The binder covers the surface around the active-site cysteines of thioredoxin from Entomospira, where the start of a helix meets several loops. It is a 74-residue minibinder that faces this patch with two helices. All structures and binding outcomes here come from computation, and none has been measured.

Target sequence: MVKHLTKETFQAAIDEDKLTMVDFWAEWCGPCRMLGPVLDDIAKTMSDKVSVCKVNTDLEQELAMRYNISSIPCVIYFRKGEALRASLGFKPKENFVKEIDELLGK

Starting binder: KKKFTEEEQLLFIKADEELQAAVMRAFKAMLKLLKENGAGEDDPLYQFYKRKHEEFKKAMSEFFDEVVEKYFNN

A model of the two together, with the target as the first chain:
């Protein structure tokens, strides 16, 4: 299940030991909306490897500024509070699967 | 009408993302200049430009959806 984060819930989500991917998005962004189903599928089929979260940049402008979000969609991977990698732009599922496996050491 | 191939769909998506990023950079730069020169968030010129940016975002979103509807898979 994809979790929608706010400034109040963001830190707890990224502090987890489990790899967490956070999609920074906005409703007006066409490629962001197209990425939604891709992330839903990852959340369903890879729940043992990664937690999938989203941050609406229009609603959470402070978070977007904190992470210097200058292009959306932007997926940032976190583990134990550390930003590990950013994945910029729309991509099919297989690209994210590769990134996830690389970050997990595969 | 001829539908986009998968490769053409990805190229269109990438082009849309690049345009968005360029517009966001330009908007940010102009607002920074206005703020540094005394036209903060309550200034009518700042608010006018902010409104125009929102109108542009809406237009981009509508264009994206129209292209997807007409040229991507049904």
């Amino acid at each position: 299940m994809v979790k929608h984060l706010t400034k109040e819930t963001f830190q707890a989500a990224i502090d987890e030991d489990k790899l967490t991917m956070v999609d920074f998005w906005a409703e007006w962004c066409g490629p962001c909306r197209m990425l939604g189903p891709v992330l839903d599928d990852i959340a369903k089929t890879m729940s043992d490897k990664v937690s999938v979260c989203k941050v609406n940049t229009d609603l959470e402008q402070e978070l977007a500024m904190r992470y210097n979000i200058s292009s959306i969609p932007c997926v940032i991977y976190f583990r134990k509070g550390e930003a590990l990698r950013a994945s910029l732009g729309f991509k099919p599922k297989e690209n994210f699967v590769k990134e996830i496996d690389e970050l997990l050491g595969k | 009408k001829k539908k986009f191939t998968e490769e053409e769909q990805l190229l269109f998506i990438k082009a849309d993302e690049e345009l968005q990023a360029a517009v966001m950079r330009a908007f940010k730069a102009m607002l920074k200049l206005l703020k540094e020169n005394g036209a903060g968030e309550d200034d009518p010129l700042y608010q006018f430009y902010k409104r125009k940016h929102e109108e542009f975002k809406k237009a981009m979103s509508e264009f994206f959806d129209e292209v997807v509807e007409k040229y991507f898979n049904n």

At the start, binder helix 1 runs across target F90, P31 and W28, with binder E17 reaching target P73 and G89. Helix 2 lies along target W28, G30, P31, R33 and M34. Each mutant is built on the running best and compared with it, and every swap is in the binder.

## Mutant 1: D65Q/V68D

When D65Q/V68D is applied, predicted contact with the target weakens. On helix 2, D65 forms a salt bridge with target R33, which the neutral Q65 only grazes. V68 rests against target M34, while D68 finds no lasting partner. Binder A21 picks up target S71, but this apparently does not make up for a lost charge pair and a lost nonpolar contact. Either swap could be responsible, and the starting design remains the running best.

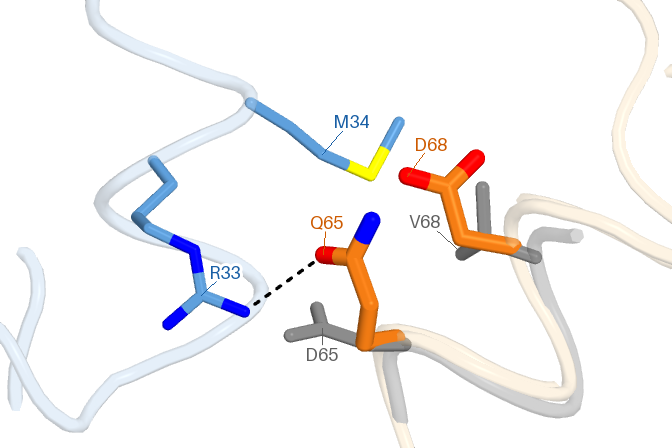
D65Q/V68D beside target R33 and M34, with old side chains in gray, new ones in orange and target residues in blue. In every panel, a dashed line is a polar contact in that particular model; a bond that most other predictions lack is treated as absent in the text.

## Mutant 2: E17Q

Binding after E17Q is predicted to be weaker. On helix 1, E17 touches target P31, P73 and G89 and hydrogen-bonds to the backbone of target F90. Q17 keeps all of this except the contact with P73, which suggests that reaching that proline matters. The swap is dropped.

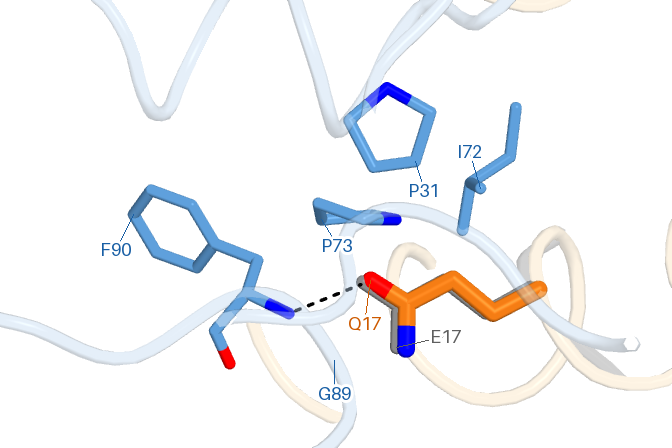
E17Q among target P31, I72, P73, G89 and F90.

## Mutant 3: E6K/E17I/R25N

Here E6K/E17I/R25N raises predicted binding. All three swaps lie on helix 1. I17 gives up the hydrogen bond to target F90 but still meets target P31, P73 and G89, a largely nonpolar group that plausibly suits a branched hydrocarbon better than a carboxylate. Where R25 has no stable partner, the shorter N25 sits against target S70 and hydrogen-bonds to its backbone. Binder A21 also gains target S71, while position 6 stays off the interface. The credit cannot be divided among the swaps, and all three pass into the new running best.

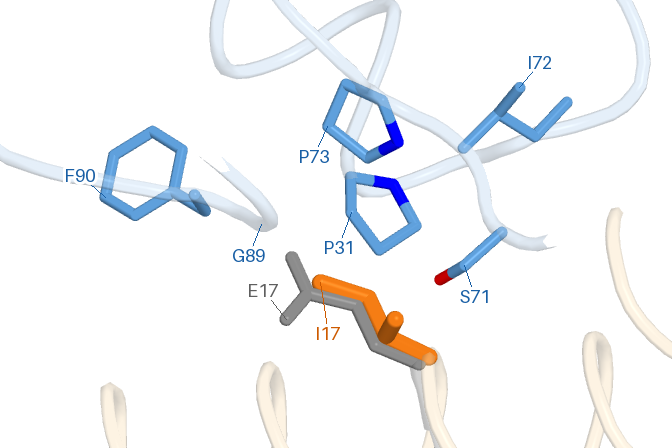
E17I with target P31, S71, I72, P73, G89 and F90.

## Mutant 4: L10A/I17L/F64V

When L10A/I17L/F64V is applied, contact with the target is expected to weaken sharply. In the running best, L10 meets target F90, I17 meets target P31, P73 and G89, and F64 on helix 2 covers target G30, P31 and M34. The mutant cannot be placed reliably on the target, so its contacts are unknown. Shrinking two nonpolar side chains and reshaping a third may remove too much of the fit. None is kept.

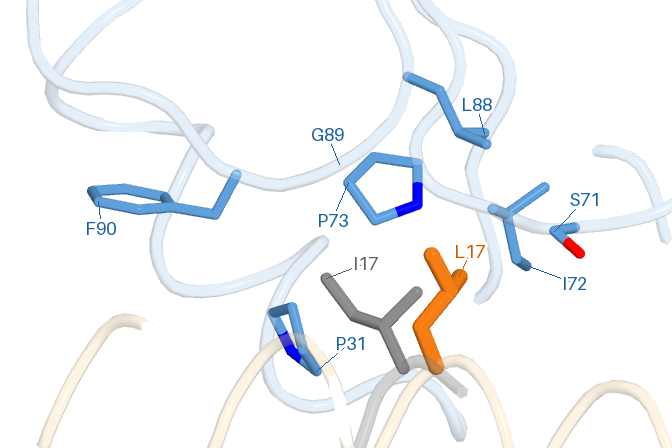
I17L near target P31, I72, P73, G89 and F90.

## Mutant 5: F64W

Modelled binding after F64W is weaker. W64 covers target G30, P31 and M34 as F64 does, and adds a hydrogen bond to the G30 backbone. Nearby, however, binder S61 loses its hydrogen bond to the backbone of target W28. In this background the larger ring may shift helix 2 at some cost, and F64 stays for now.

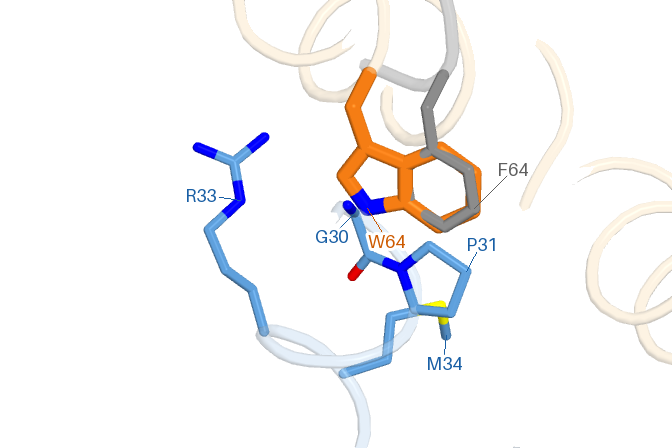
F64W against target G30, P31, R33 and M34.

## Mutant 6: Y49F

Here Y49F keeps predicted binding about steady. Position 49 is on helix 2, and neither ring makes lasting contact with the target, so the missing hydroxyl probably has little bearing on the interface. The running best keeps Y49.

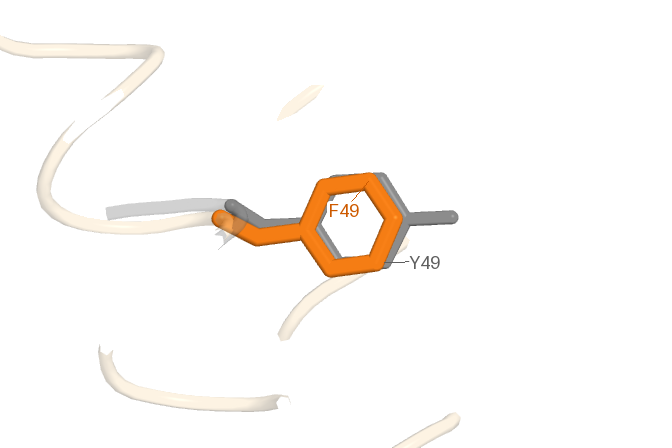
Y49F, with no target residue close enough to be drawn.

## Mutant 7: F64S

With F64S applied, computed contact with the target weakens greatly. The small, polar S64 still reaches target G30 but no longer covers target P31 or M34. Binder S61 loses its bond to the backbone of target W28, and a contact gained between binder V68 and target M34 does not compensate. This single swap points to a need for substantial nonpolar surface at position 64. It is discarded.

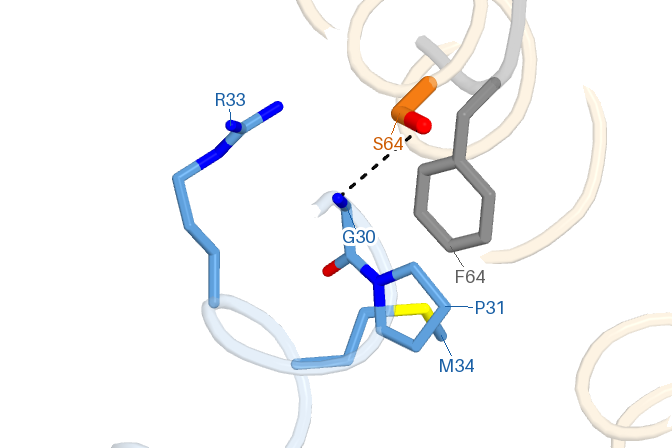
F64S beside target G30, P31, R33 and M34.

## Mutant 8: K57L/F64L/D65Q

Binding after K57L/F64L/D65Q is predicted to be far weaker. In the running best, K57 lies against target W28 and forms a salt bridge with target D58, while D65 pairs with target R33. The swaps remove both charges from helix 2, along with the aromatic ring over target P31 and M34. No trustworthy arrangement of the complex emerges, so the damage cannot be traced to one position. The running best stands.

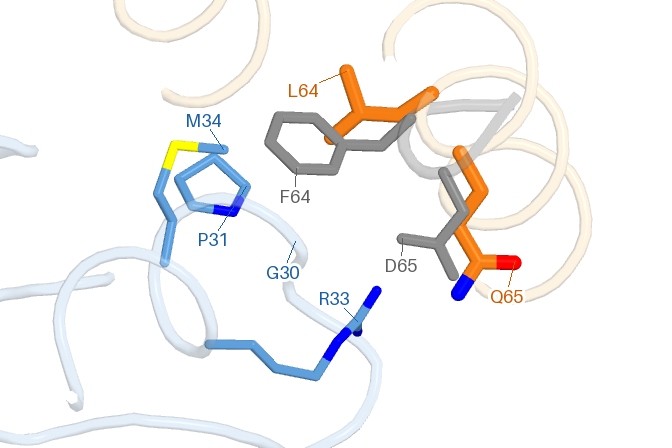
F64L/D65Q laid onto the earlier design's pose, with target G30, P31, R33 and M34.

## Mutant 9: K28R

Here K28R leaves modelled binding about the same. Binder K28, on helix 1, only brushes target I69, whereas R28 hydrogen-bonds to its backbone. A bond at the rim of the interface competes with water and restrains a flexible side chain, which may explain why it brings no clear benefit. K28 is retained.

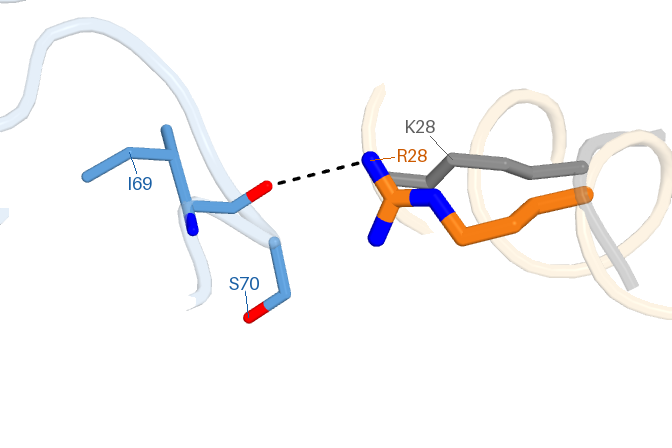
K28R next to target I69 and S70.

## Mutant 10: Q20Y

When Q20Y is applied, contact with the target is expected to weaken. Both side chains lie against target W28, but with tyrosine, contacts farther along helix 1 disappear: binder M24 leaves target W28, and binder N25 loses its bond to the backbone of target S70. The bulky ring may crowd its neighbours out of position. Q20 stays.

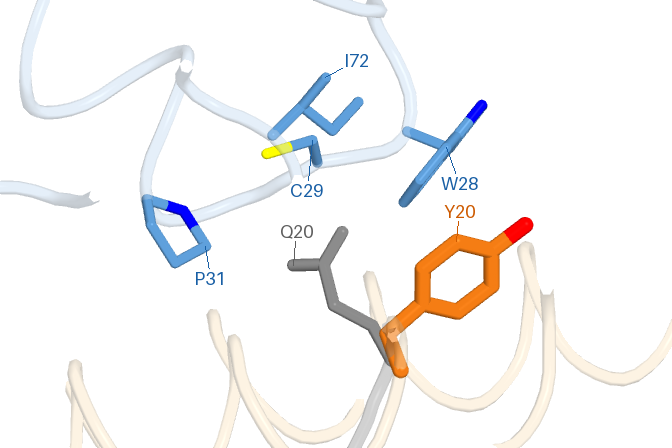
Q20Y with target W28, C29, P31 and I72.

## Mutant 11: D16F

Predicted binding after D16F is stronger. Position 16 on helix 1 touches target P31 before and after, but an aromatic face is generally a better partner for a proline ring than a carboxylate is. The helix also seems to settle more closely. Binder Q20 gains target C29 and a hydrogen bond to the backbone of target I72, and binder M24 reaches target S71. As the only swap, D16F earns the credit, and it joins the running best.

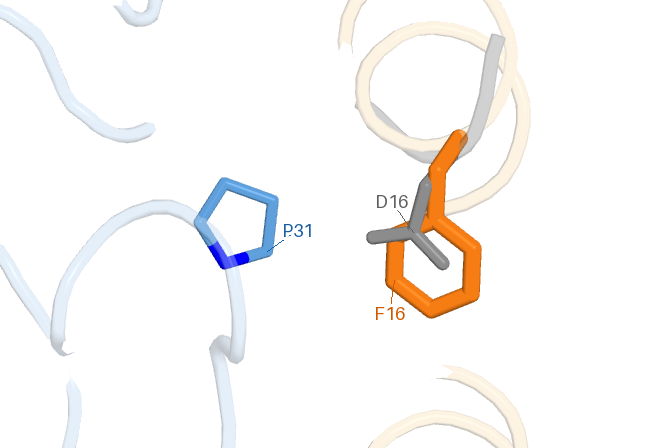
D16F beside target P31.

## Mutant 12: K57F/F64I/D65Q

Here K57F/F64I/D65Q lowers predicted binding severely. As in mutant 8, the new side chains cannot form the salt bridges to target D58 and R33, and an aliphatic residue replaces the ring over target G30, P31 and M34. The placement of the binder is again too uncertain to read contacts from. A different choice of nonpolar residues does not rescue this combination, and it is set aside.

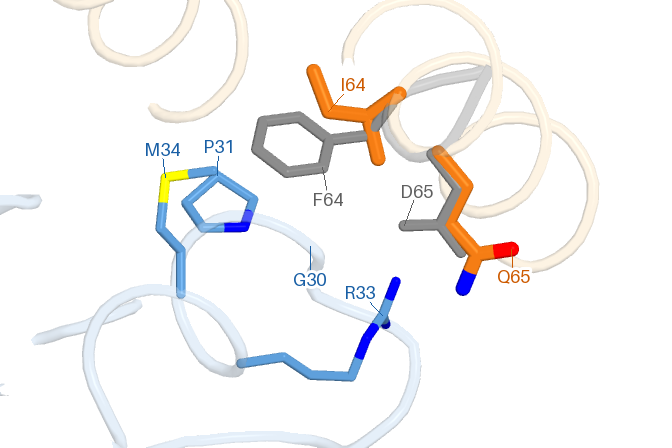
F64I/D65Q superimposed on the earlier design's pose, with target G30, P31, R33 and M34.

## Mutant 13: K2R/F64W

When K2R/F64W is applied, modelled contact with the target strengthens. Position 2, in a loop, has no regular target partner as either residue. W64 covers target G30, P31 and M34, this time without the hydrogen bond to G30. Binder M24 gains target I72, while binder L10 leaves target F90 and binder I13 leaves target P31 and F90.

F64W alone is unfavorable in mutant 5. The difference could come from F16, now present and sharing target P31, or from R2, and the contacts do not settle which. Both swaps are carried into the running best.

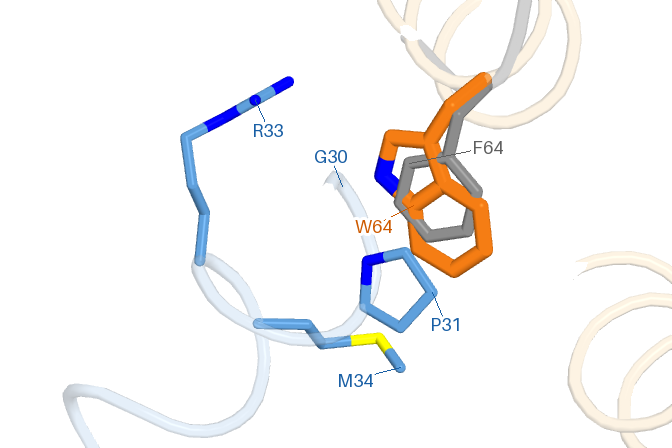
F64W with target G30, P31, R33 and M34.

## Mutant 14: A21E

Computed binding after A21E is weaker. Both residues touch target S71 from helix 1, but with E21, binder N25 loses its hydrogen bond to the backbone of target S70. A long, charged side chain may keep the helix from approaching this loop as closely as alanine allows. A21 is kept.

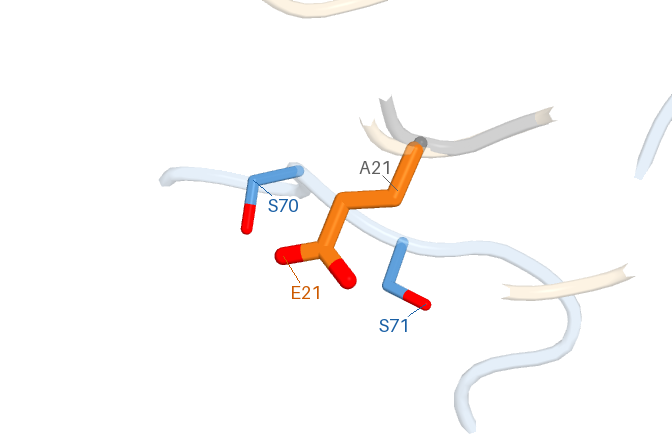
A21E next to target S70 and S71.

## Mutant 15: M24S/W64H

Here M24S/W64H is predicted to lower binding. M24 on helix 1 spans target W28 and I72, whereas S24 only skims W28. H64 still meets target G30, P31 and M34, though with a smaller, more polar ring. Binder I13 regains target P31 and F90, and binder Q20 loses target P31. Reduced nonpolar coverage at either swapped position could explain the result, and neither swap is adopted.

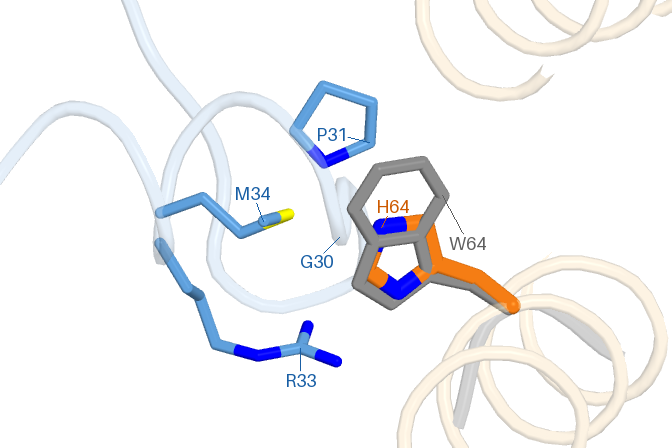
W64H against target G30, P31, R33 and M34.

## Mutant 16: K57I/W64Y

With K57I/W64Y applied, contact with the target is expected to weaken greatly. I57 still lies against target W28 but cannot pair with target D58. Y64 keeps target G30 and P31 and loses M34, and binder S61 loses its hydrogen bond to target R33. Binder L10 and I13 recover their earlier contacts, apparently too little to offset the losses along helix 2. The running best is unchanged.

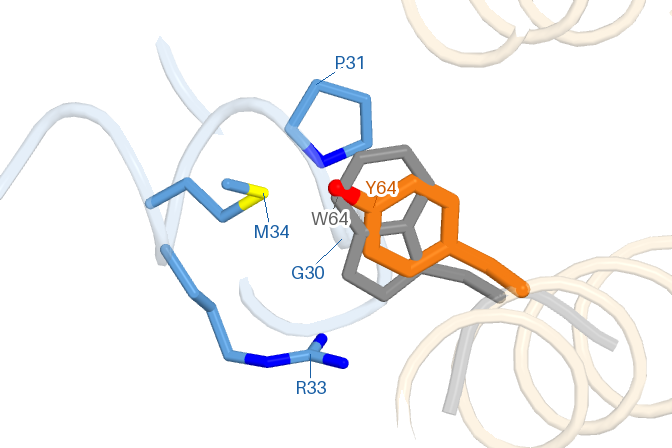
W64Y beside target G30, P31, R33 and M34.

## Mutant 17: I13A/K57D

Binding after I13A/K57D is modelled as far weaker. On helix 1, I13 rests against target M34, while A13 makes only glancing contact with target P31 and M34. D57 still touches target W28 but replaces the salt bridge to target D58 with a like charge that may repel it. Binder M24 trades target I72 for S70, and binder L10 and I17 pick up target F90. The charge reversal is a plausible cause, though it is not separated from I13A. Both swaps are dropped.

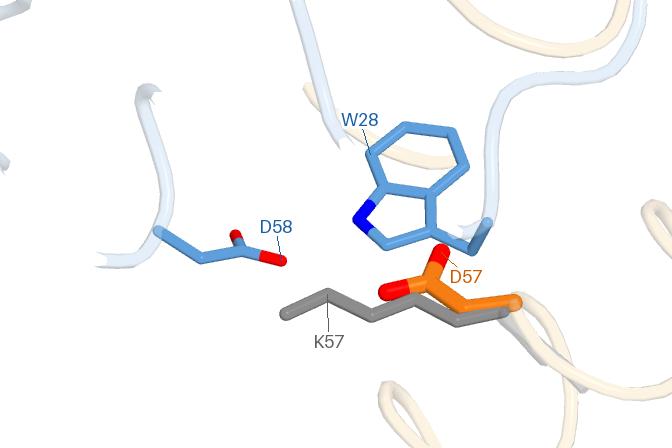
K57D with target W28 and D58.

## Mutant 18: I17M/W64F

Here I17M/W64F lowers predicted binding. Both positions keep their partners: target P31, P73 and G89 for M17, and target G30, P31 and M34 for F64. The changes lie elsewhere. Binder Q20 leaves target P31, binder A21 leaves target S71, and binder N25 loses its bond to target S70. Meanwhile binder I13 gains target P31 and F90, and binder F72 gains target M34. The binder may be tilting away from the serine loop, through either swap. Neither is kept.

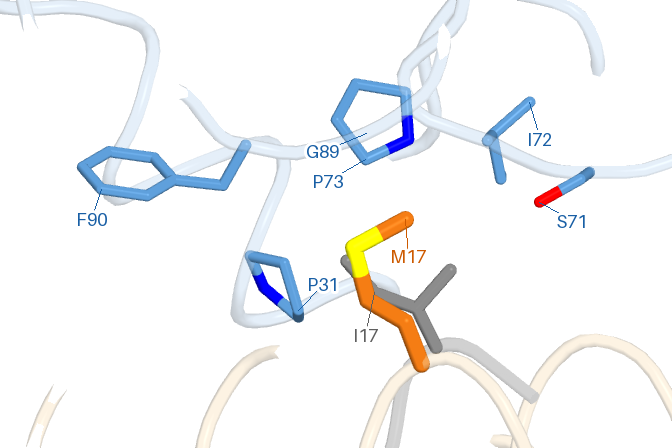
I17M among target P31, S71, I72, P73, G89 and F90.

## The overall best

The best design is mutant 13, which carries K2R/E6K/D16F/E17I/R25N/F64W relative to the start. It is predicted to bind far better than the starting design, and its interface is modelled with confidence.

Final binder: KRKFTKEEQLLFIKAFIELQAAVMNAFKAMLKLLKENGAGEDDPLYQFYKRKHEEFKKAMSEFWDEVVEKYFNN

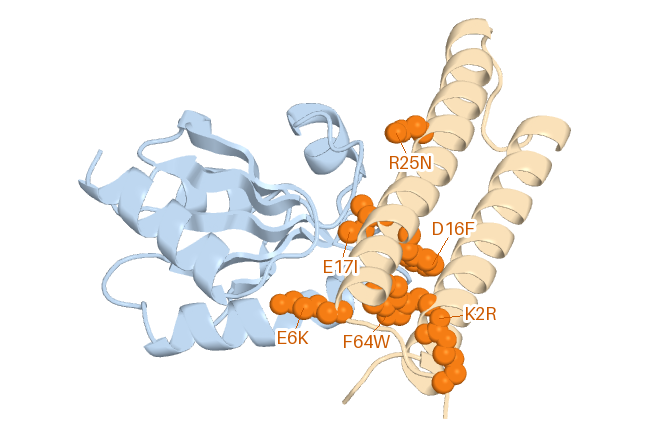
The whole final complex, with the target in pale blue, the binder in pale orange and the side chains that differ from the start as orange spheres.

## What this target wants

The predictions favor nonpolar cover around target P31, supplied by binder positions 16, 17 and 64. Phenylalanine at 16 is the clearest gain because it is tested alone. Isoleucine at 17 reaches target P73 and G89, although its benefit is seen only alongside other swaps. Position 64 does best with a large aromatic ring over target G30, P31 and M34. Tryptophan is favored in the design containing F16 and R2, and phenylalanine in the earlier one. Serine there is strongly disfavored, as is every combination tried with valine, leucine or isoleucine.

Along target W28 and the loop from S70 to I72, the favored binder residues are Q20 and N25, whose amides bond to the target backbone, a small A21, and a long, nonpolar M24. Tyrosine at 20 and glutamate at 21 are best avoided, as each costs N25 its hydrogen bond and lowers predicted binding.

On helix 2, the predictions favor complementary charges flanking the aromatic ring, with binder K57 facing target D58 and binder D65 facing target R33. Between them, binder M60 and S61 lie against target W28, and S61 also bonds to target R33. Every mutant that removes either charge has weaker predicted binding, although each carries other swaps too. An added hydrogen bond at the rim, as with K28R, or a conservative swap away from the interface, as with Y49F, makes little predicted difference.